# Redesigning a minibinder against bacterial phosphoglycolate phosphatase

Target, phosphoglycolate phosphatase: MHPVLDGKKAIIFDLDGTLVDSFPDIQASINYALRKRGLSELSIEQVMEYVGSGVKVLINGCIPTMSDEEFEAALADFRGYYAQHPVDLSRPYEGVEQALVALSDFALGVLTNKPHGLALEVLKQLNIDHYFKAIFGADSSSALKPDPAAMKQVLDALEAGAEQAVMVGDSWVDAAAAKAAGMQFVLVRTGMWKTVEVNDDMVVLDQIKNLVNI

Starting binder: MLTEEEREFEEAKRIARRVALEAGDVEEFRRRFREAIRRAGLPEEYIKRQGDRFPHAIFEILRMLARRQ

This is the structural model for those sequences.
């Protein structure tokens, strides 16, 4: 066990870029919406720039729209395509499932800005949903990272205080969410980690599996 | 070949990236971005889409992306 887990009883993971390499399917869903509109496709790098702050920010950054009606239509097209193709190209990062097994004595949770239904479907189809005591995603009434209300919901479900928990994530949103909640943060280098300002005190791992040295 | 709409969208995003790098906070970003879009003669809707709708998230995303470069 990595020393960052000493005295901890709960671990909260981001999904996209942390547990699952989902960027190719997100890209495919954006590109479906673009093609439907006769617009040029985006590279995976261009789409990744806007992943992590919620689906509306993603659509707003990737798909030109000139009205609220066009924006909502693009959002619906993205969600509809993604719901039918949640894991065509998505896979857990190397060693993730083995790490989740090794961490079974911890209360495990997911906190993602991905829409809740899509998050559940991805985790279910990859057969890793059952490791988590709680899975929180976005809906019309839920707070998004880095709002501290988002972290409080998952901490309550895991029956842990902030000082008893670790946030594991890949992006600035995850780092900000952990800071706002007074939680230990672990950065993994599997997704948007270059968006995080790394300092000497930050725990940085190449992959989740390094939490358990497997 | 990009359409005119695609060129305008990319130009609006390029302006947003430049302004976010130069602005000291999100309110300065919003004000300067609005001015820049108008000066460029781009449709007013880009002020809403690229600045005012998600001002905090867009500002942070663009600042973080600039740090990578």

All structures and binding outcomes here were computed by a structure prediction model rather than measured.

## 1. R49→Q

Giving the binder R49→Q was predicted to improve binding over the starting design. In helix 3, R49 had formed a salt bridge with target D68 and both packed against and hydrogen-bonded to target S67. Glutamine made those two kinds of contact with target T65 instead and kept the backbone hydrogen bond to target N60, while binder F54 gained target F71. A shorter, neutral side chain may have suited this loop better, even without the salt bridge. This mutant became the reference, the best design so far and the basis for the next change.

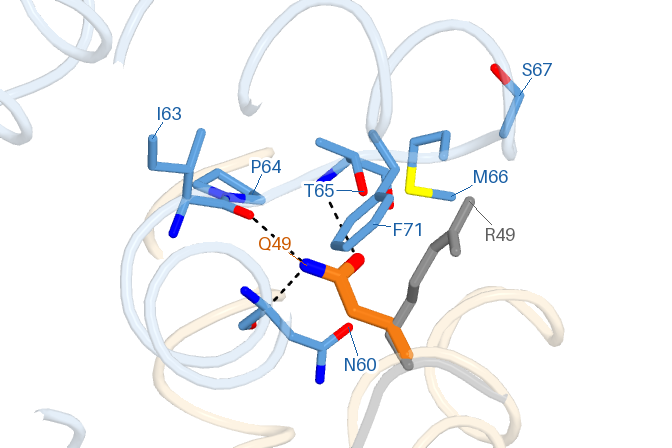
R49→Q near target N60, T65 and S67, with the old side chain in gray, the new one in orange and target residues in blue. Here and below, any dashes link polar atoms that lie close in one sampled model; a bond that most other predictions lack is treated as absent in the text.

## 2. M64→H

With M64→H in place, predicted binding was stronger than for the reference. Methionine, in helix 4, had touched only target W172, whereas histidine reached target T195 as well. A flat, partly polar ring plausibly made a good neighbor for the tryptophan. H64 was carried forward alongside Q49.

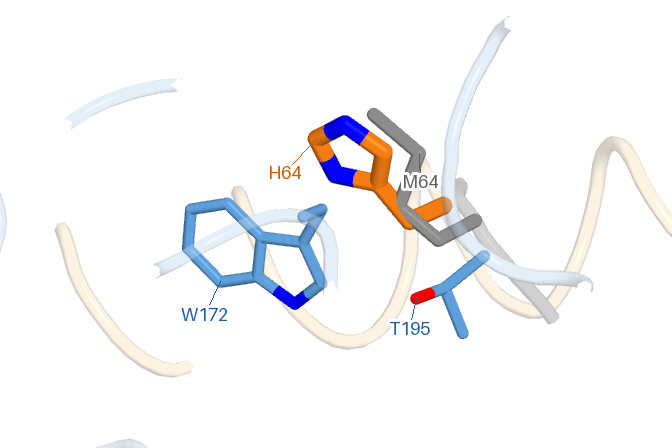
M64→H beside target W172 and T195.

## 3. F54→V/H64→R

The F54→V/H64→R mutant was severely impaired in predicted binding. Binder F54, in the loop before helix 4, had spanned target K56, V57, N60 and F71, but valine reached only K56. Arginine kept target W172 and lost T195, and binder A57 came off target V57. Lost ring packing was a likely cause, though the two changes could not be separated. The reference stayed.

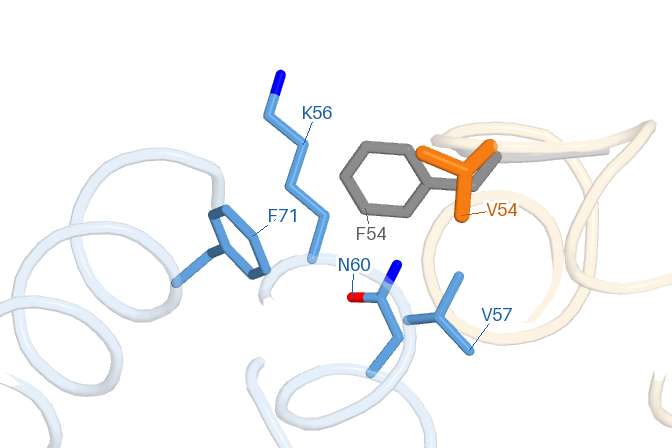
F54→V with target K56, V57, N60 and F71.

## 4. K13→N/F54→V

The K13→N/F54→V substitutions sharply reduced predicted affinity. From helix 1, K13 had donated a hydrogen bond to the backbone of target G61, which the shorter asparagine only grazed. Valine this time held target V57 and N60 but missed K56 and F71. Binder Q50 also lost its bond to the target N60 backbone. Both new side chains seemed short of reach, and neither was kept.

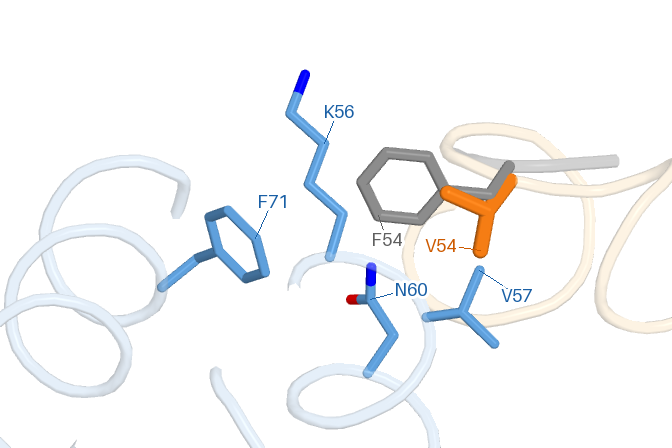
F54→V in the K13→N/F54→V mutant, with target K56, V57, N60 and F71.

## 5. F9→I/E60→S

The next mutant, F9→I/E60→S, hurt predicted binding. F9 in helix 1 had rested on target C62, I63 and P64, of which isoleucine retained only P64. Serine in helix 4 still touched target W172, as glutamate had. Smaller side chains may have covered these surfaces less well, and a new salt bridge from binder R67 to target E197 did not rescue the pair.

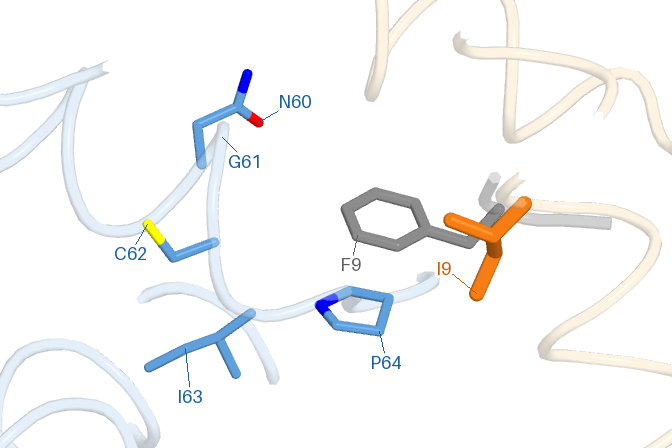
F9→I next to target C62, I63 and P64.

## 6. R17→H/F54→W

With R17→H/F54→W, the modelled complex seemed far more loosely bound. R17 in helix 1 had paired with target E49. Histidine, shorter and mostly uncharged, lost that salt bridge and merely brushed target Y50. Despite its size, tryptophan contacted only target K56, suggesting that it could not settle where phenylalanine had. Either change could have driven the loss, and both were dropped.

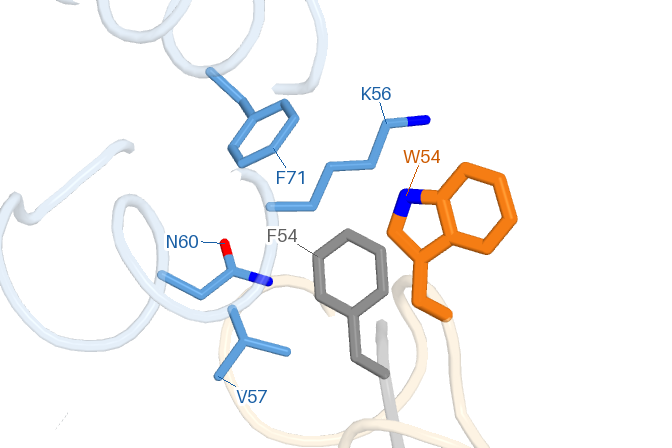
F54→W with target K56, V57, N60 and F71.

## 7. H64→K

Putting H64→K into the binder brought a large predicted loss of binding. Lysine formed no lasting contact in place of histidine's packing on target W172 and T195, and the binder adopted a different pose. This single change suggested that a flexible, positively charged chain was a poor substitute for the ring, so arginine here may also have contributed to the loss in mutant 3. H64 stayed.

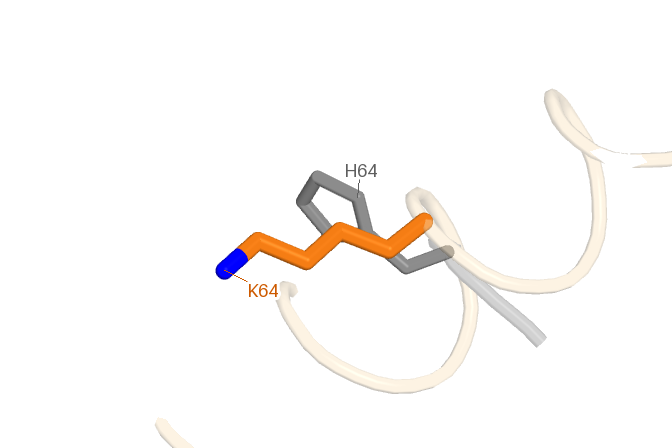
H64→K with the old binder laid onto the new pose and no target residue near enough to draw.

## 8. E6→I

With E6→I, computed binding was weaker than for the reference. Near the start of helix 1, E6 had packed on target L39 and hydrogen-bonded to both the side chain and backbone of target S40. Isoleucine preserved the packing, but its hydrocarbon side chain could not make those bonds, which probably explained why it fared worse. E6 was retained.

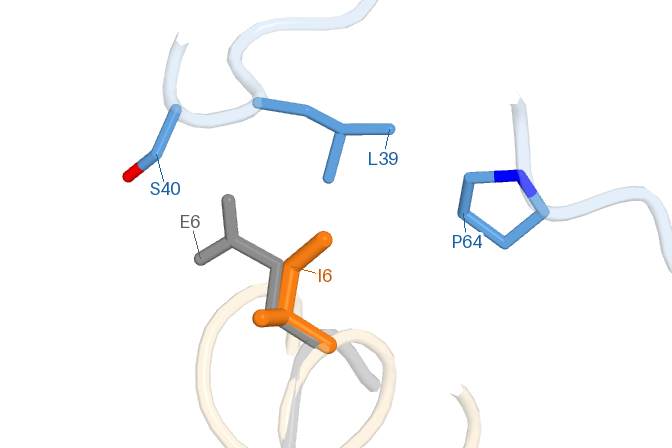
E6→I beside target L39 and S40.

## 9. Q50→E

In predicted binding, the Q50→E mutant was badly impaired. Q50 in helix 3 had hydrogen-bonded to the backbone of target N60, while glutamate found no stable partner. The two are nearly the same shape, but only glutamine's amide can donate a hydrogen bond to a backbone carbonyl. Losing that donor, and perhaps adding negative charge near target D68, likely accounted for the drop. Q50 was kept.

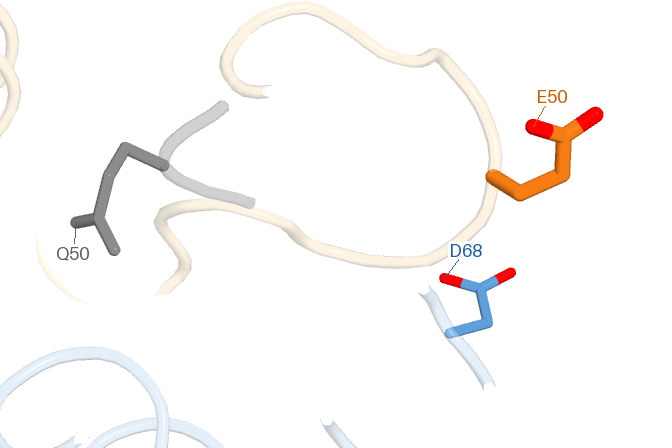
Q50→E and target D68, with the old binder laid onto the new pose.

## 10. F9→W/R53→E

The F9→W/R53→E substitutions lowered predicted affinity. Like isoleucine earlier, tryptophan kept only target P64. R53, in the loop after helix 3, had hydrogen-bonded to target N60, formed a salt bridge with D68 and packed on F71. Glutamate hardly reached N60 and lost the rest. Reversing the charge near an aspartate was plausibly unfavorable, but its share of the loss was unknown. Neither change was adopted.

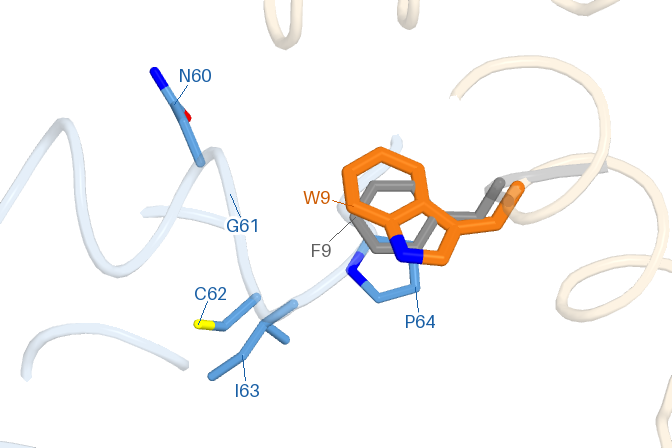
F9→W next to target C62, I63 and P64.

## 11. E60→Q

The change E60→Q neither helped nor hurt predicted binding appreciably. Glutamine lay against target W172 just as glutamate had, so the negative charge appeared dispensable at this helix 4 position. The reference kept E60.

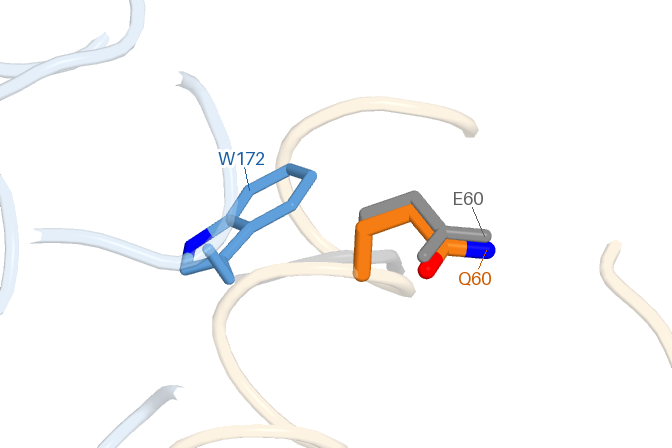
E60→Q against target W172.

## 12. L65→A

With L65→A, the modelled complex seemed about as tightly bound as before. Leucine, late in helix 4, had leaned on target E49, and alanine almost lost touch with it. That packing may have been worth little, or new hydrogen bonds from binder Q49 and H64 may have offset its loss. L65 remained.

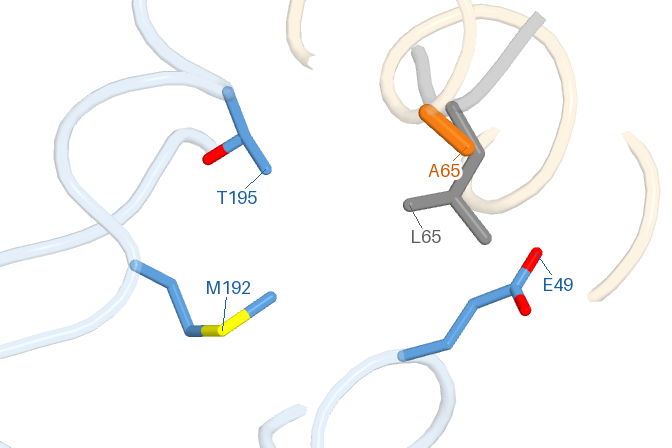
L65→A near target E49, M192 and T195.

## 13. L21→E

Introducing L21→E left predicted binding essentially unchanged. Neither side chain at this helix 1 position made a persistent contact with the target. Binder H64 lost its packing on target T195 at no evident cost, hinting that W172 was its more important partner. The change was not kept.

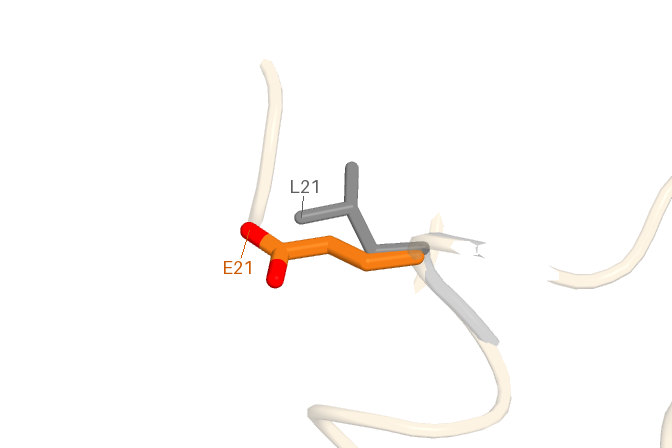
L21→E, with no target residue close enough to show.

## 14. E60→V

With E60→V in place, binding was predicted to be weaker than for the reference. Valine still packed on target W172, so the local contact did not explain the result. Farther away, binder K13 lost its bond to target G61 and binder R68 left target K194. Since glutamine had been tolerated, the position may have preferred a longer polar side chain to a β-branched one, which also suits a helix less well. E60 stayed.

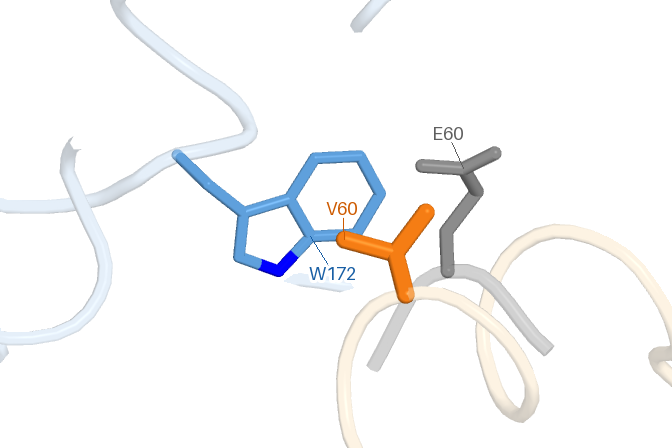
E60→V against target W172.

## 15. E45→Q/L62→H

The E45→Q/L62→H mutant showed improved predicted binding. Position 45, in helix 3, packed on target M66 both before and after the change. In helix 4, leucine had scarcely met target Y50, whereas histidine packed against it.

Helix 1 also exchanged partners. Binder E10 gained a hydrogen bond to target Q46 and binder K13 a salt bridge to target E49, while binder E6 lost target L39 and the S40 backbone. Ring contact with the tyrosine may have helped, as may removing a negative charge that had started out near target D68. Neither change was tested alone, and both entered the new reference.

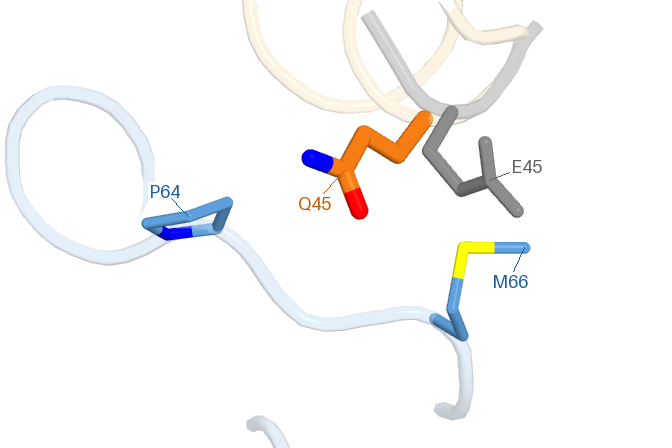
E45→Q near target P64 and M66, with the old binder laid onto the new pose.

## 16. F9→Y/H62→Y

The F9→Y/H62→Y substitutions reduced predicted affinity. Binder F9 had by then been resting on target L42. Tyrosine instead packed on target I63 and P64 and hydrogen-bonded to the N60 backbone. Binder Y62 kept the packing on target Y50 and added a hydrogen bond to it. However, the pose shifted, and the recently gained links from binder E10 and K13 disappeared. The new bonds apparently did not pay for that rearrangement, and the reference stood.

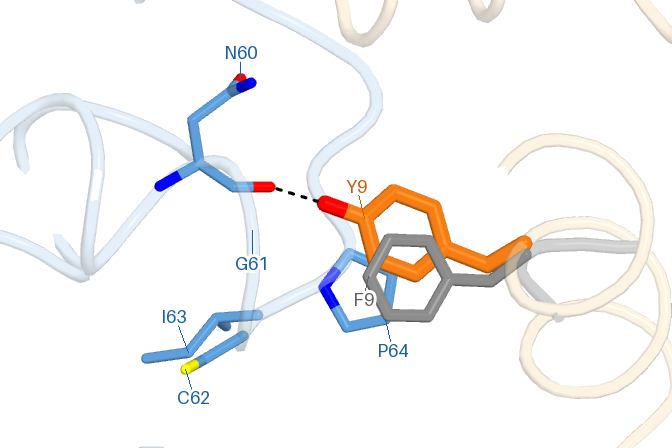
F9→Y near target N60, I63 and P64, with the old binder laid onto the new pose.

## 17. K13→F/F54→Y

The pair K13→F/F54→Y hurt predicted binding considerably. Phenylalanine preserved lysine's packing on target Y50 but could not form its salt bridge with target E49, and binder E10 lost target Q46. Tyrosine at 54 kept all of phenylalanine's partners. The contacts therefore pointed toward position 13, although a cost from the added hydroxyl could not be excluded. Both changes were discarded.

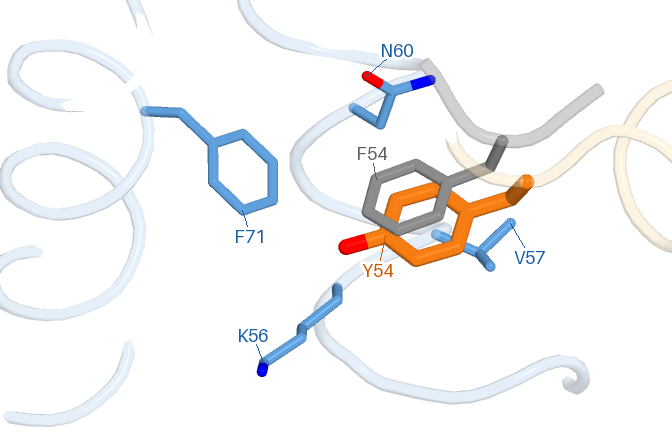
F54→Y with target K56, V57, N60 and F71.

## 18. H64→P/L65→M

With H64→P/L65→M, the modelled complex seemed much more loosely bound. Proline lost histidine's contact with target W172 and found no replacement, while methionine packed on target K194 and T195 instead of E49. The pose shifted, and the links from binder E10 and K13 broke. Proline lacks the backbone NH that a helix relies on, making it the likelier cause, though it was not tested alone. The reference was unchanged.

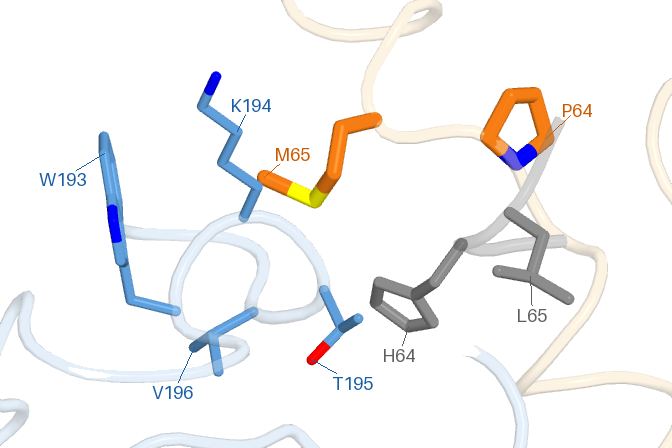
H64→P/L65→M near target W193, K194, T195 and V196, with the old binder laid onto the new pose.

## The resulting design and what the predictions favor

The best design was mutant 15, which carried E45→Q/R49→Q/L62→H/M64→H. Its interface was modelled with confidence, and it was predicted to bind far better than the starting design.

Final binder: MLTEEEREFEEAKRIARRVALEAGDVEEFRRRFREAIRRAGLPEQYIKQQGDRFPHAIFEIHRHLARRQ

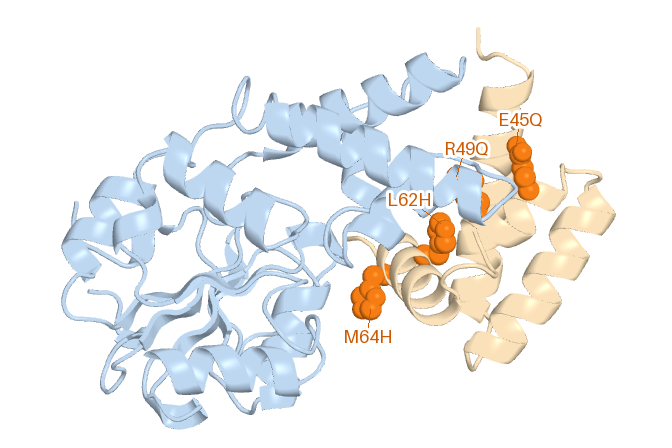
The whole final complex, with the target in pale blue, the binder in pale orange and side chains differing from the start as orange spheres.

The clearest preferences came from single changes. The predictions favored glutamines at binder positions 49 and 50, which in the final model hydrogen-bonded to the backbone of the target's N60–G61 stretch. They also favored histidine at binder 64 against target W172, a long polar side chain beside it at 60, and glutamate at 6 to bond with target S40.

Paired changes gave less certain support to the rest of the interface. On the binder, they favored F54 across target K56, V57, N60 and F71, with R53 alongside, and F9 for hydrophobic packing. They also pointed to positively charged K13 and R17 facing target E49, and to Q45 together with H62, on target M66 and Y50 respectively. Binder positions 21 and 65 tolerated the single changes tried.

The predictions argued against glutamate at binder 50, lysine at 64, valine at 60 and isoleucine at 6. More tentatively, they discouraged proline within helix 4, a negative charge at 53, and resizing the rings at 9 and 54.